# Mutating a minibinder against a PqqD family protein

The target is a bacterial PqqD family protein: MEGVFRKSGRVLSRVIAGETLLVPLGGSVADMQRLFSLNPVGAFVWDRIDGQASVRQIAESVLEEFDVSAEQARIDTTEFVSELLSAALIEEVK

The starting minibinder: NESDKSRAGKRELDDRDRDRFMIRGSFEEIFVRMLKNALKDGKESKKIKEIFDFFKEVAEIMIEQYGDAFKEEAEKIKKQLDKLAKEAQ

This is the structural model for those sequences.
Amino acid sequence: MEGVFRKSGRVLSRVIAGETLLVPLGGSVADMQRLFSLNPVGAFVWDRIDGQASVRQIAESVLEEFDVSAEQARIDTTEFVSELLSAALIEEVK
Amino acid sequence: NESDKSRAGKRELDDRDRDRFMIRGSFEEIFVRMLKNALKDGKESKKIKEIFDFFKEVAEIMIEQYGDAFKEEAEKIKKQLDKLAKEAQ
């Protein structure tokens, strides 16, 4: 995944009691009870989704910050961004 | 260069961290889990207050944005939050 992404304007993001929580604010009534909790790597990636950094650049930052291989940083970052996109928490910059 | 400098400043991950960058849950599941964790960590009142304040904020936003569309469900959620807040005292 080579794209650049930004956070959706319909997502509330907060750091609460040491956890990063995402709350989707749009969608159906059934969707209102969905929350997402990010672990430290997830939060690190989320903070770097800024409409400018590519997925590859974010993965390079993960490699620099965490004790993981370059291959694993790329795979994990790509899969996570895909999950965020599928949950409509981010959108591609076009 | 993947030098010794790169390894010296890095944060460790366990296997669970790699498998669970993001956990999806219901409003109640996440609230209860966070509250239980804060109580186990020595009953940190600051963390407990943060948890209650955040979930109250979310409930207020839901009522404001969707109140007419799901007023009965919003009332149920509000009653559950009030009940849980009293039980935590």

Every structure and binding effect described here is computed rather than measured.

## S26T

What does an extra methyl group do in the binder's third strand, with S26->T? The predicted effect is neutral. Either side chain only grazes target Q33, and the starting design remains the baseline.

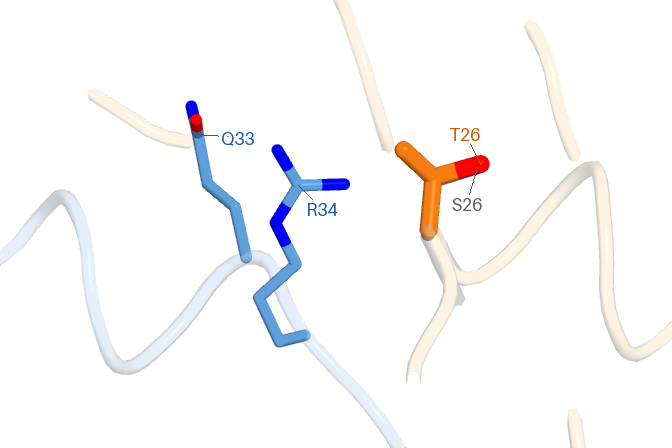
S26->T, with the old side chain gray, the new one orange, and target Q33 and R34 blue. Only one of the repeated predictions is pictured each time, with dashes for its possible hydrogen bonds; the discussion ignores those that don't recur across predictions.

## I23Q and Y66E

What if I23->Q in that strand accompanies Y66->E in helix 3? The prediction hardly moves. Binder position 23 bonds to target S37 through its backbone, which glutamine preserves. Binder E66 gives up tyrosine's hydrogen bond to target G26 and its packing against M32, at no evident cost.

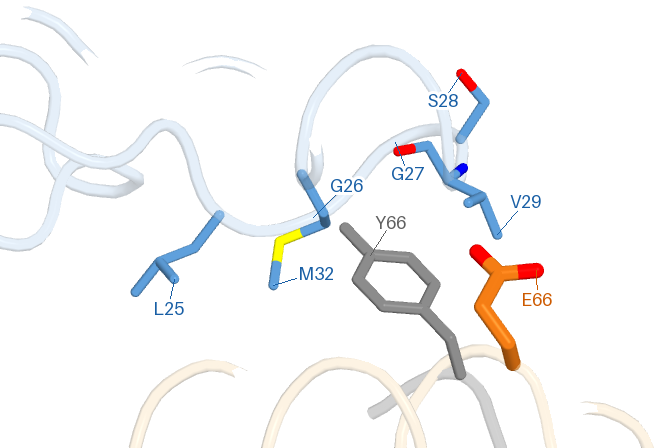
Y66->E beside target G26, G27 and M32.

## M62K

How does M62->K, in the binder's third helix, fare? The predicted effect is large and positive, and this mutant becomes the baseline. Methionine only skims target M32, whereas lysine hydrogen-bonds to the backbone of target P24, which suggests that the site suits a long donor. Binder F31 and Q65 also gain contacts with target L35 and L25, respectively, while binder F55 leaves L35.

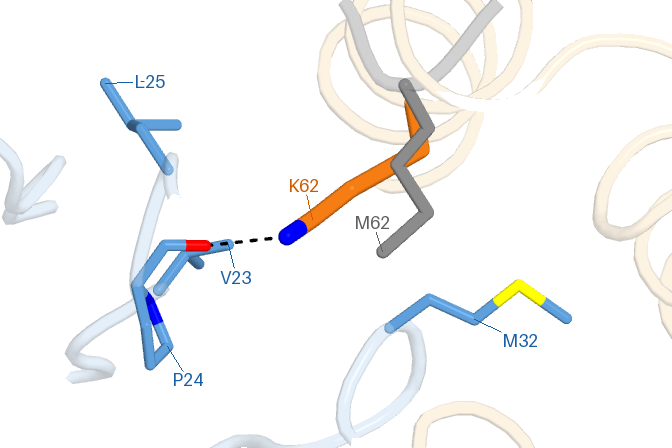
M62->K among target V23, P24, L25 and M32.

## E12K and E50V

What comes of replacing two binder glutamates, with E12->K in a loop and E50->V in helix 3? The effect is predicted to be negative. Lysine gains a salt bridge to target D67, while valine trades a hydrogen bond to the backbone of target A17 for packing against I16. That lost bond may matter, but neither mutation is tested alone.

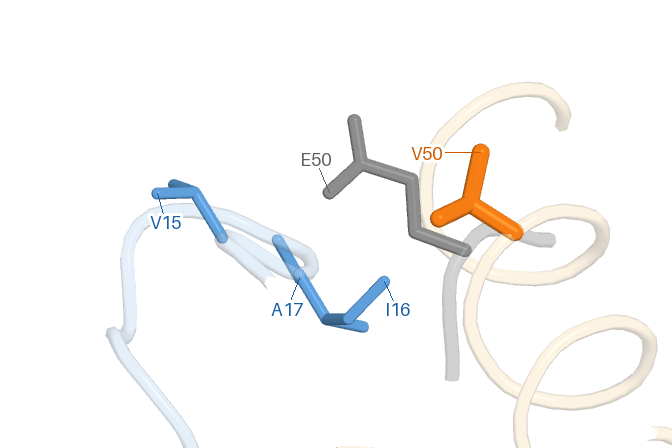
E50->V near target V15, I16 and A17.

## F27L and A69I

How about F27->L in binder helix 2 with A69->I in helix 4? A strongly negative effect is predicted. Leucine keeps the contacts with target Q33 and L35, and isoleucine still meets target M32, so the direct contacts explain little. Binder F31 and Y66 lose some packing, perhaps because the new shapes disturb their neighbours.

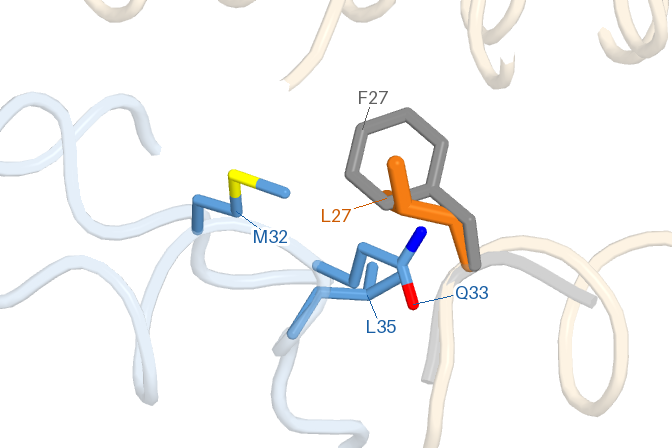
F27->L with target M32, Q33 and L35.

## M34H and F70Y

What happens when binder helices 2 and 4 gain polar groups through M34->H and F70->Y? The predicted effect is sharply negative. Histidine adds hydrogen bonds to target E19 and S37, and tyrosine retains the packing against target M32 and Q33. Burying either polar group may cost more than the new bonds repay.

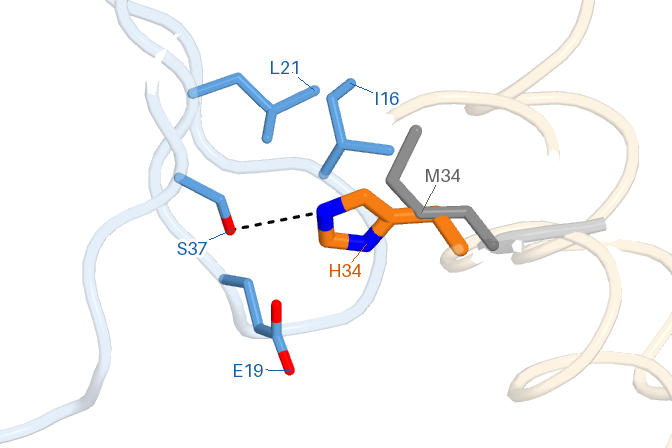
M34->H among target I16, E19, L21 and S37.

## K62V

What does the short, branched side chain of K62->V do in helix 3? Its predicted effect is large and negative. The hydrogen bond to target P24 disappears, and binder F31, F54 and V58 lose packing against target L35, L12 and V23, respectively. Valine, like methionine, has no side-chain donor, which plausibly explains why both trail lysine.

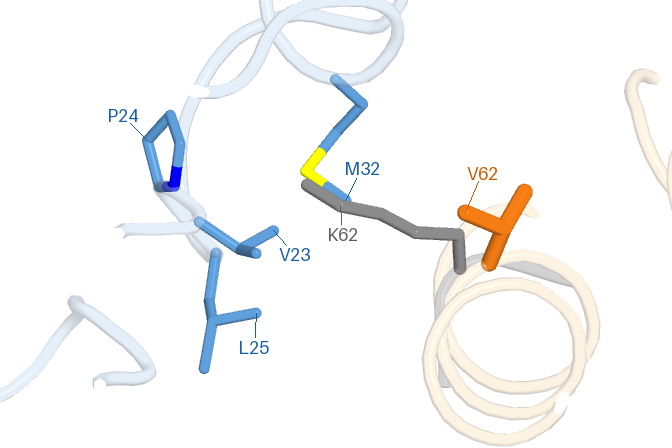
K62->V facing target V23, P24, L25 and M32.

## S26T

Does S26->T behave differently now that the binder carries K62? Again the predicted effect is neutral. Serine and threonine both just brush target Q33 and L35, apparently leaving the methyl little to do.

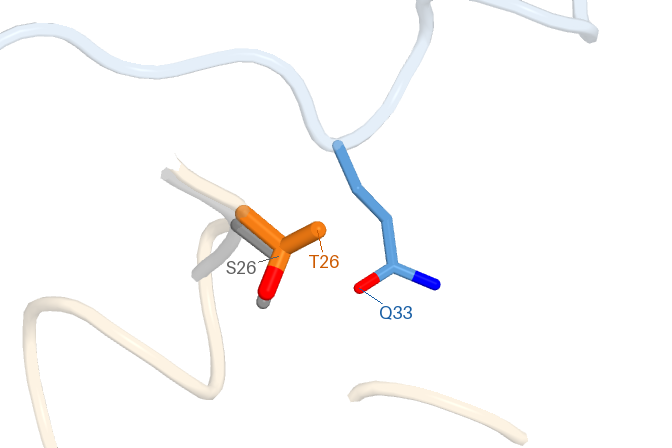
S26->T next to target Q33.

## R20G and E50K

Where do R20->G in a binder loop and E50->K in helix 3 lead? To a negative predicted effect. Glycine loses a backbone hydrogen bond to target N39, and lysine loses the bond to target A17. Both mutants lacking binder E50 fall behind, hinting that its bond matters, though each carries a second mutation.

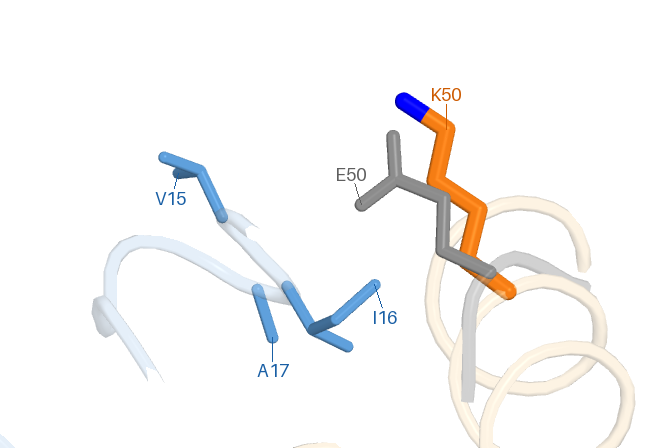
E50->K alongside target V15, I16 and A17.

## F70I and I77T

What follows from F70->I and I77->T, both in binder helix 4? The prediction is strongly negative. Isoleucine fails to keep phenylalanine's packing against target M32 and Q33, and threonine loses a faint touch on Q33. Binder K62 also releases target P24, so the smaller side chains may unsettle this whole region.

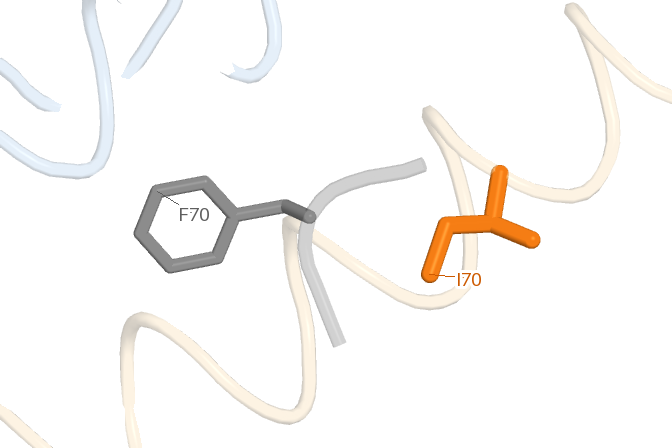
F70->I, with the old binder laid onto the new pose and no target residue close enough to draw.

## K10Q and R20Q

What if glutamine replaces two basic binder residues, through K10->Q in strand 2 and R20->Q? The predicted effect is negligible. Position 10 loses its contacts along target L63 to D67, which therefore seem dispensable. Binder Q20 keeps the backbone hydrogen bond to target N39 that the glycine mutant lacks.

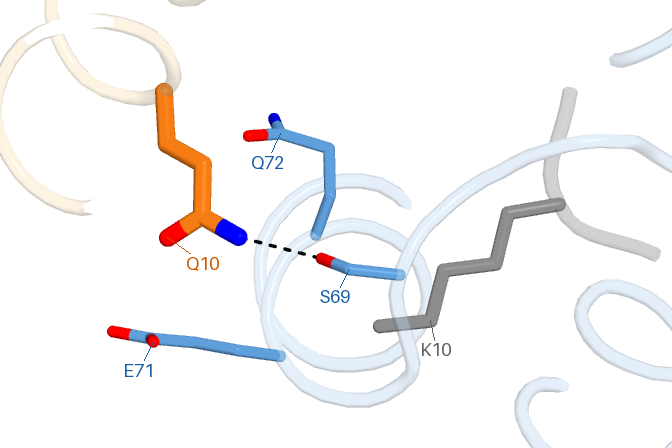
K10->Q near target S69, E71 and Q72, with the old binder laid onto the new pose.

## F54Y

How does one added hydroxyl, F54->Y in binder helix 3, play out? The predicted effect is negative. The ring still lies against target R14, I16, L21 and V23 but loses L12, and binder M34 parts from target L21. This largely nonpolar patch probably accommodates the hydroxyl poorly.

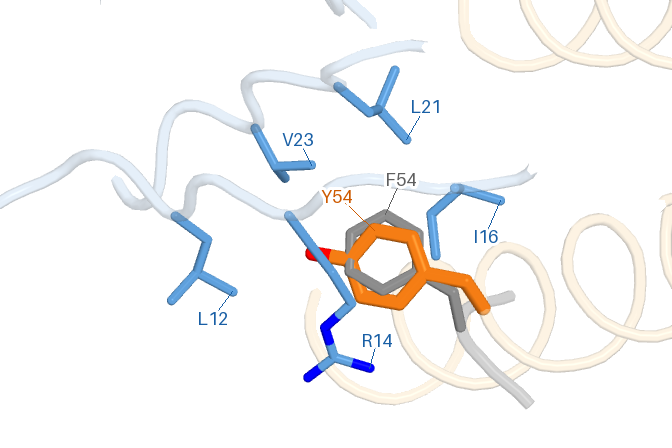
F54->Y amid target L12, R14, I16, L21 and V23.

## D4L and R24E

What results from D4->L in a binder loop and R24->E in strand 3? The predicted effect is positive, and both mutations join the baseline. Arginine sits near the like charge of target R34, whereas glutamate forms a salt bridge with it and still rests against target F36. Binder K62 also gains a bond to the backbone of target M32. Binder position 4 makes no lasting contact either way, so the charge reversal is the likelier cause, though it is never isolated.

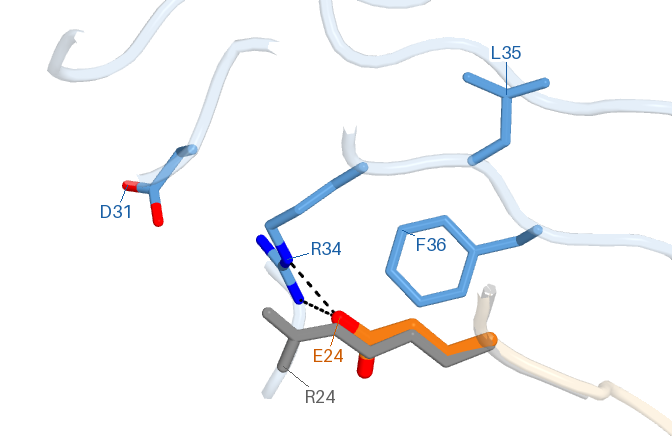
R24->E with target D31, R34, L35 and F36.

## R18H

What does R18->H do in the binder's first helix? The prediction is essentially unchanged. Histidine gives up a salt bridge to target D76 and packing against Q72, so not every charge pair seems to count for much.

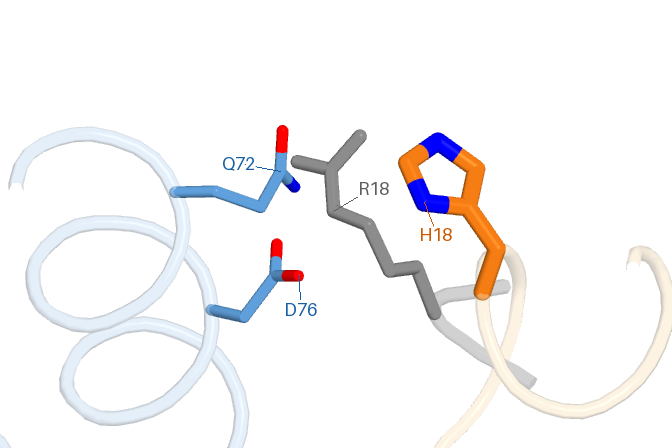
R18->H beside target Q72 and D76.

## D17E

And a longer acid in the same helix, D17->E? This mutant is neutral in the prediction. The hydrogen bond to target N39 comes from the binder's backbone and survives the swap.

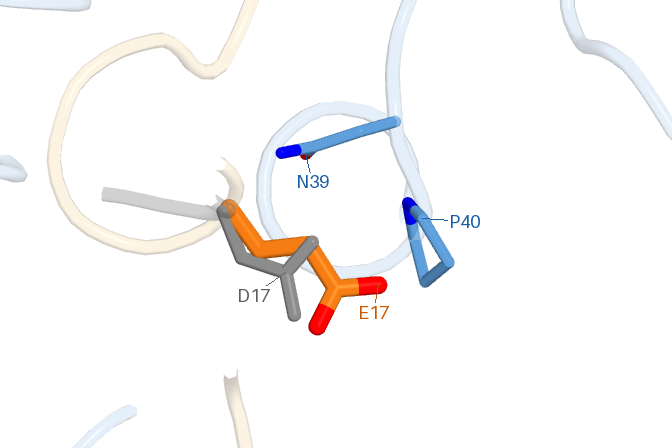
D17->E near target N39 and P40.

## L4M and A69K

How does the binder respond to L4->M in the loop and A69->K in helix 4? No appreciable effect is predicted. Position 4 still has no stable partner, and position 69 exchanges packing against target M32 for V29, apparently an even trade.

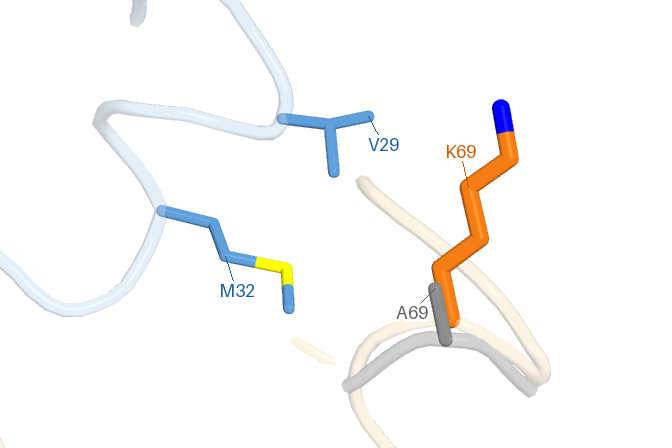
A69->K with target V29 and M32.

## R11Y and F54E

What about R11->Y in binder strand 2 together with F54->E? The predicted effect comes out negative. Tyrosine lies against target V41, F66 and V68, but forfeits backbone bonds to target E65 and D67 and a salt bridge to E65. Glutamate pairs with target R14 while abandoning L12, L21 and V23. Either loss could be responsible.

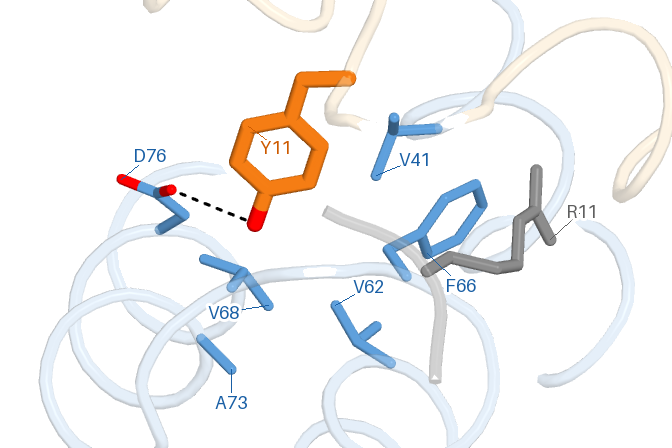
R11->Y near target V41, F66 and V68, with the old binder laid onto the new pose.

## K10Y

What does an aromatic ring bring to strand 2, with K10->Y? On balance, the predicted effect is neutral. Tyrosine leaves the backbone of target L63 to nestle among target V41, V62, F66 and V68 and hydrogen-bond to D76. Binder R11 meanwhile loses its hold on target E65, possibly cancelling any gain.

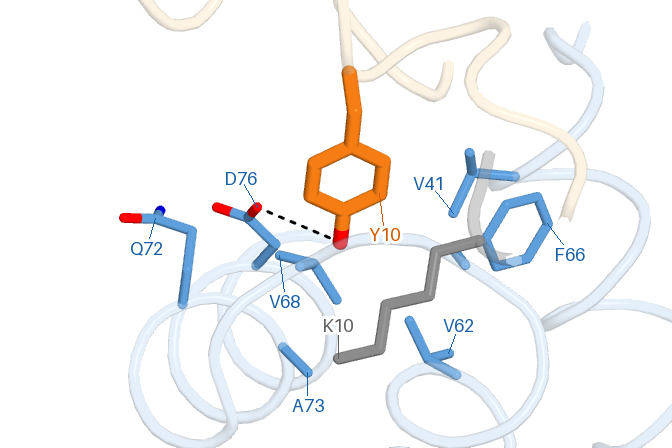
K10->Y among target V41, V62, F66, V68 and D76, with the old binder laid onto the new pose.

## The design with D4L, R24E and M62K

The best design overall carries D4->L, R24->E and M62->K, with a large positive predicted effect relative to the start and a confidently modelled interface.

Its sequence: NESLKSRAGKRELDDRDRDRFMIEGSFEEIFVRMLKNALKDGKESKKIKEIFDFFKEVAEIKIEQYGDAFKEEAEKIKKQLDKLAKEAQ

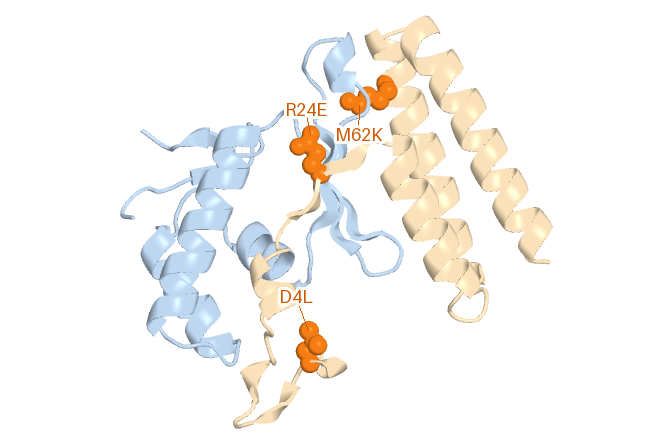
The final complex, with the target pale blue, the binder pale orange and the changed side chains as orange spheres.

What, then, does this target want? The predictions favor a binder whose residues 21 to 27 pair backbone to backbone with target Q33 to N39, while binder F21 and M22 cover the nonpolar surface around target F80. The clearest preference is for a long hydrogen-bond donor, lysine, at binder position 62, reaching the backbone of target P24. Phenylalanine is favored at binder position 54, over target L12, I16, L21 and V23.

Paired mutations suggest, less firmly, acids at binder positions 24 and 50, facing target R34 and the backbone of A17, and keeping the nonpolar binder residues F27, M34 and F70. Binder positions 4, 10, 17, 18 and 26 tolerate the changes tried. The predictions argue against a nonpolar residue at binder position 62, a positive charge beside target R34, and smaller or more polar replacements for the phenylalanines tested, even when a new salt bridge comes with them.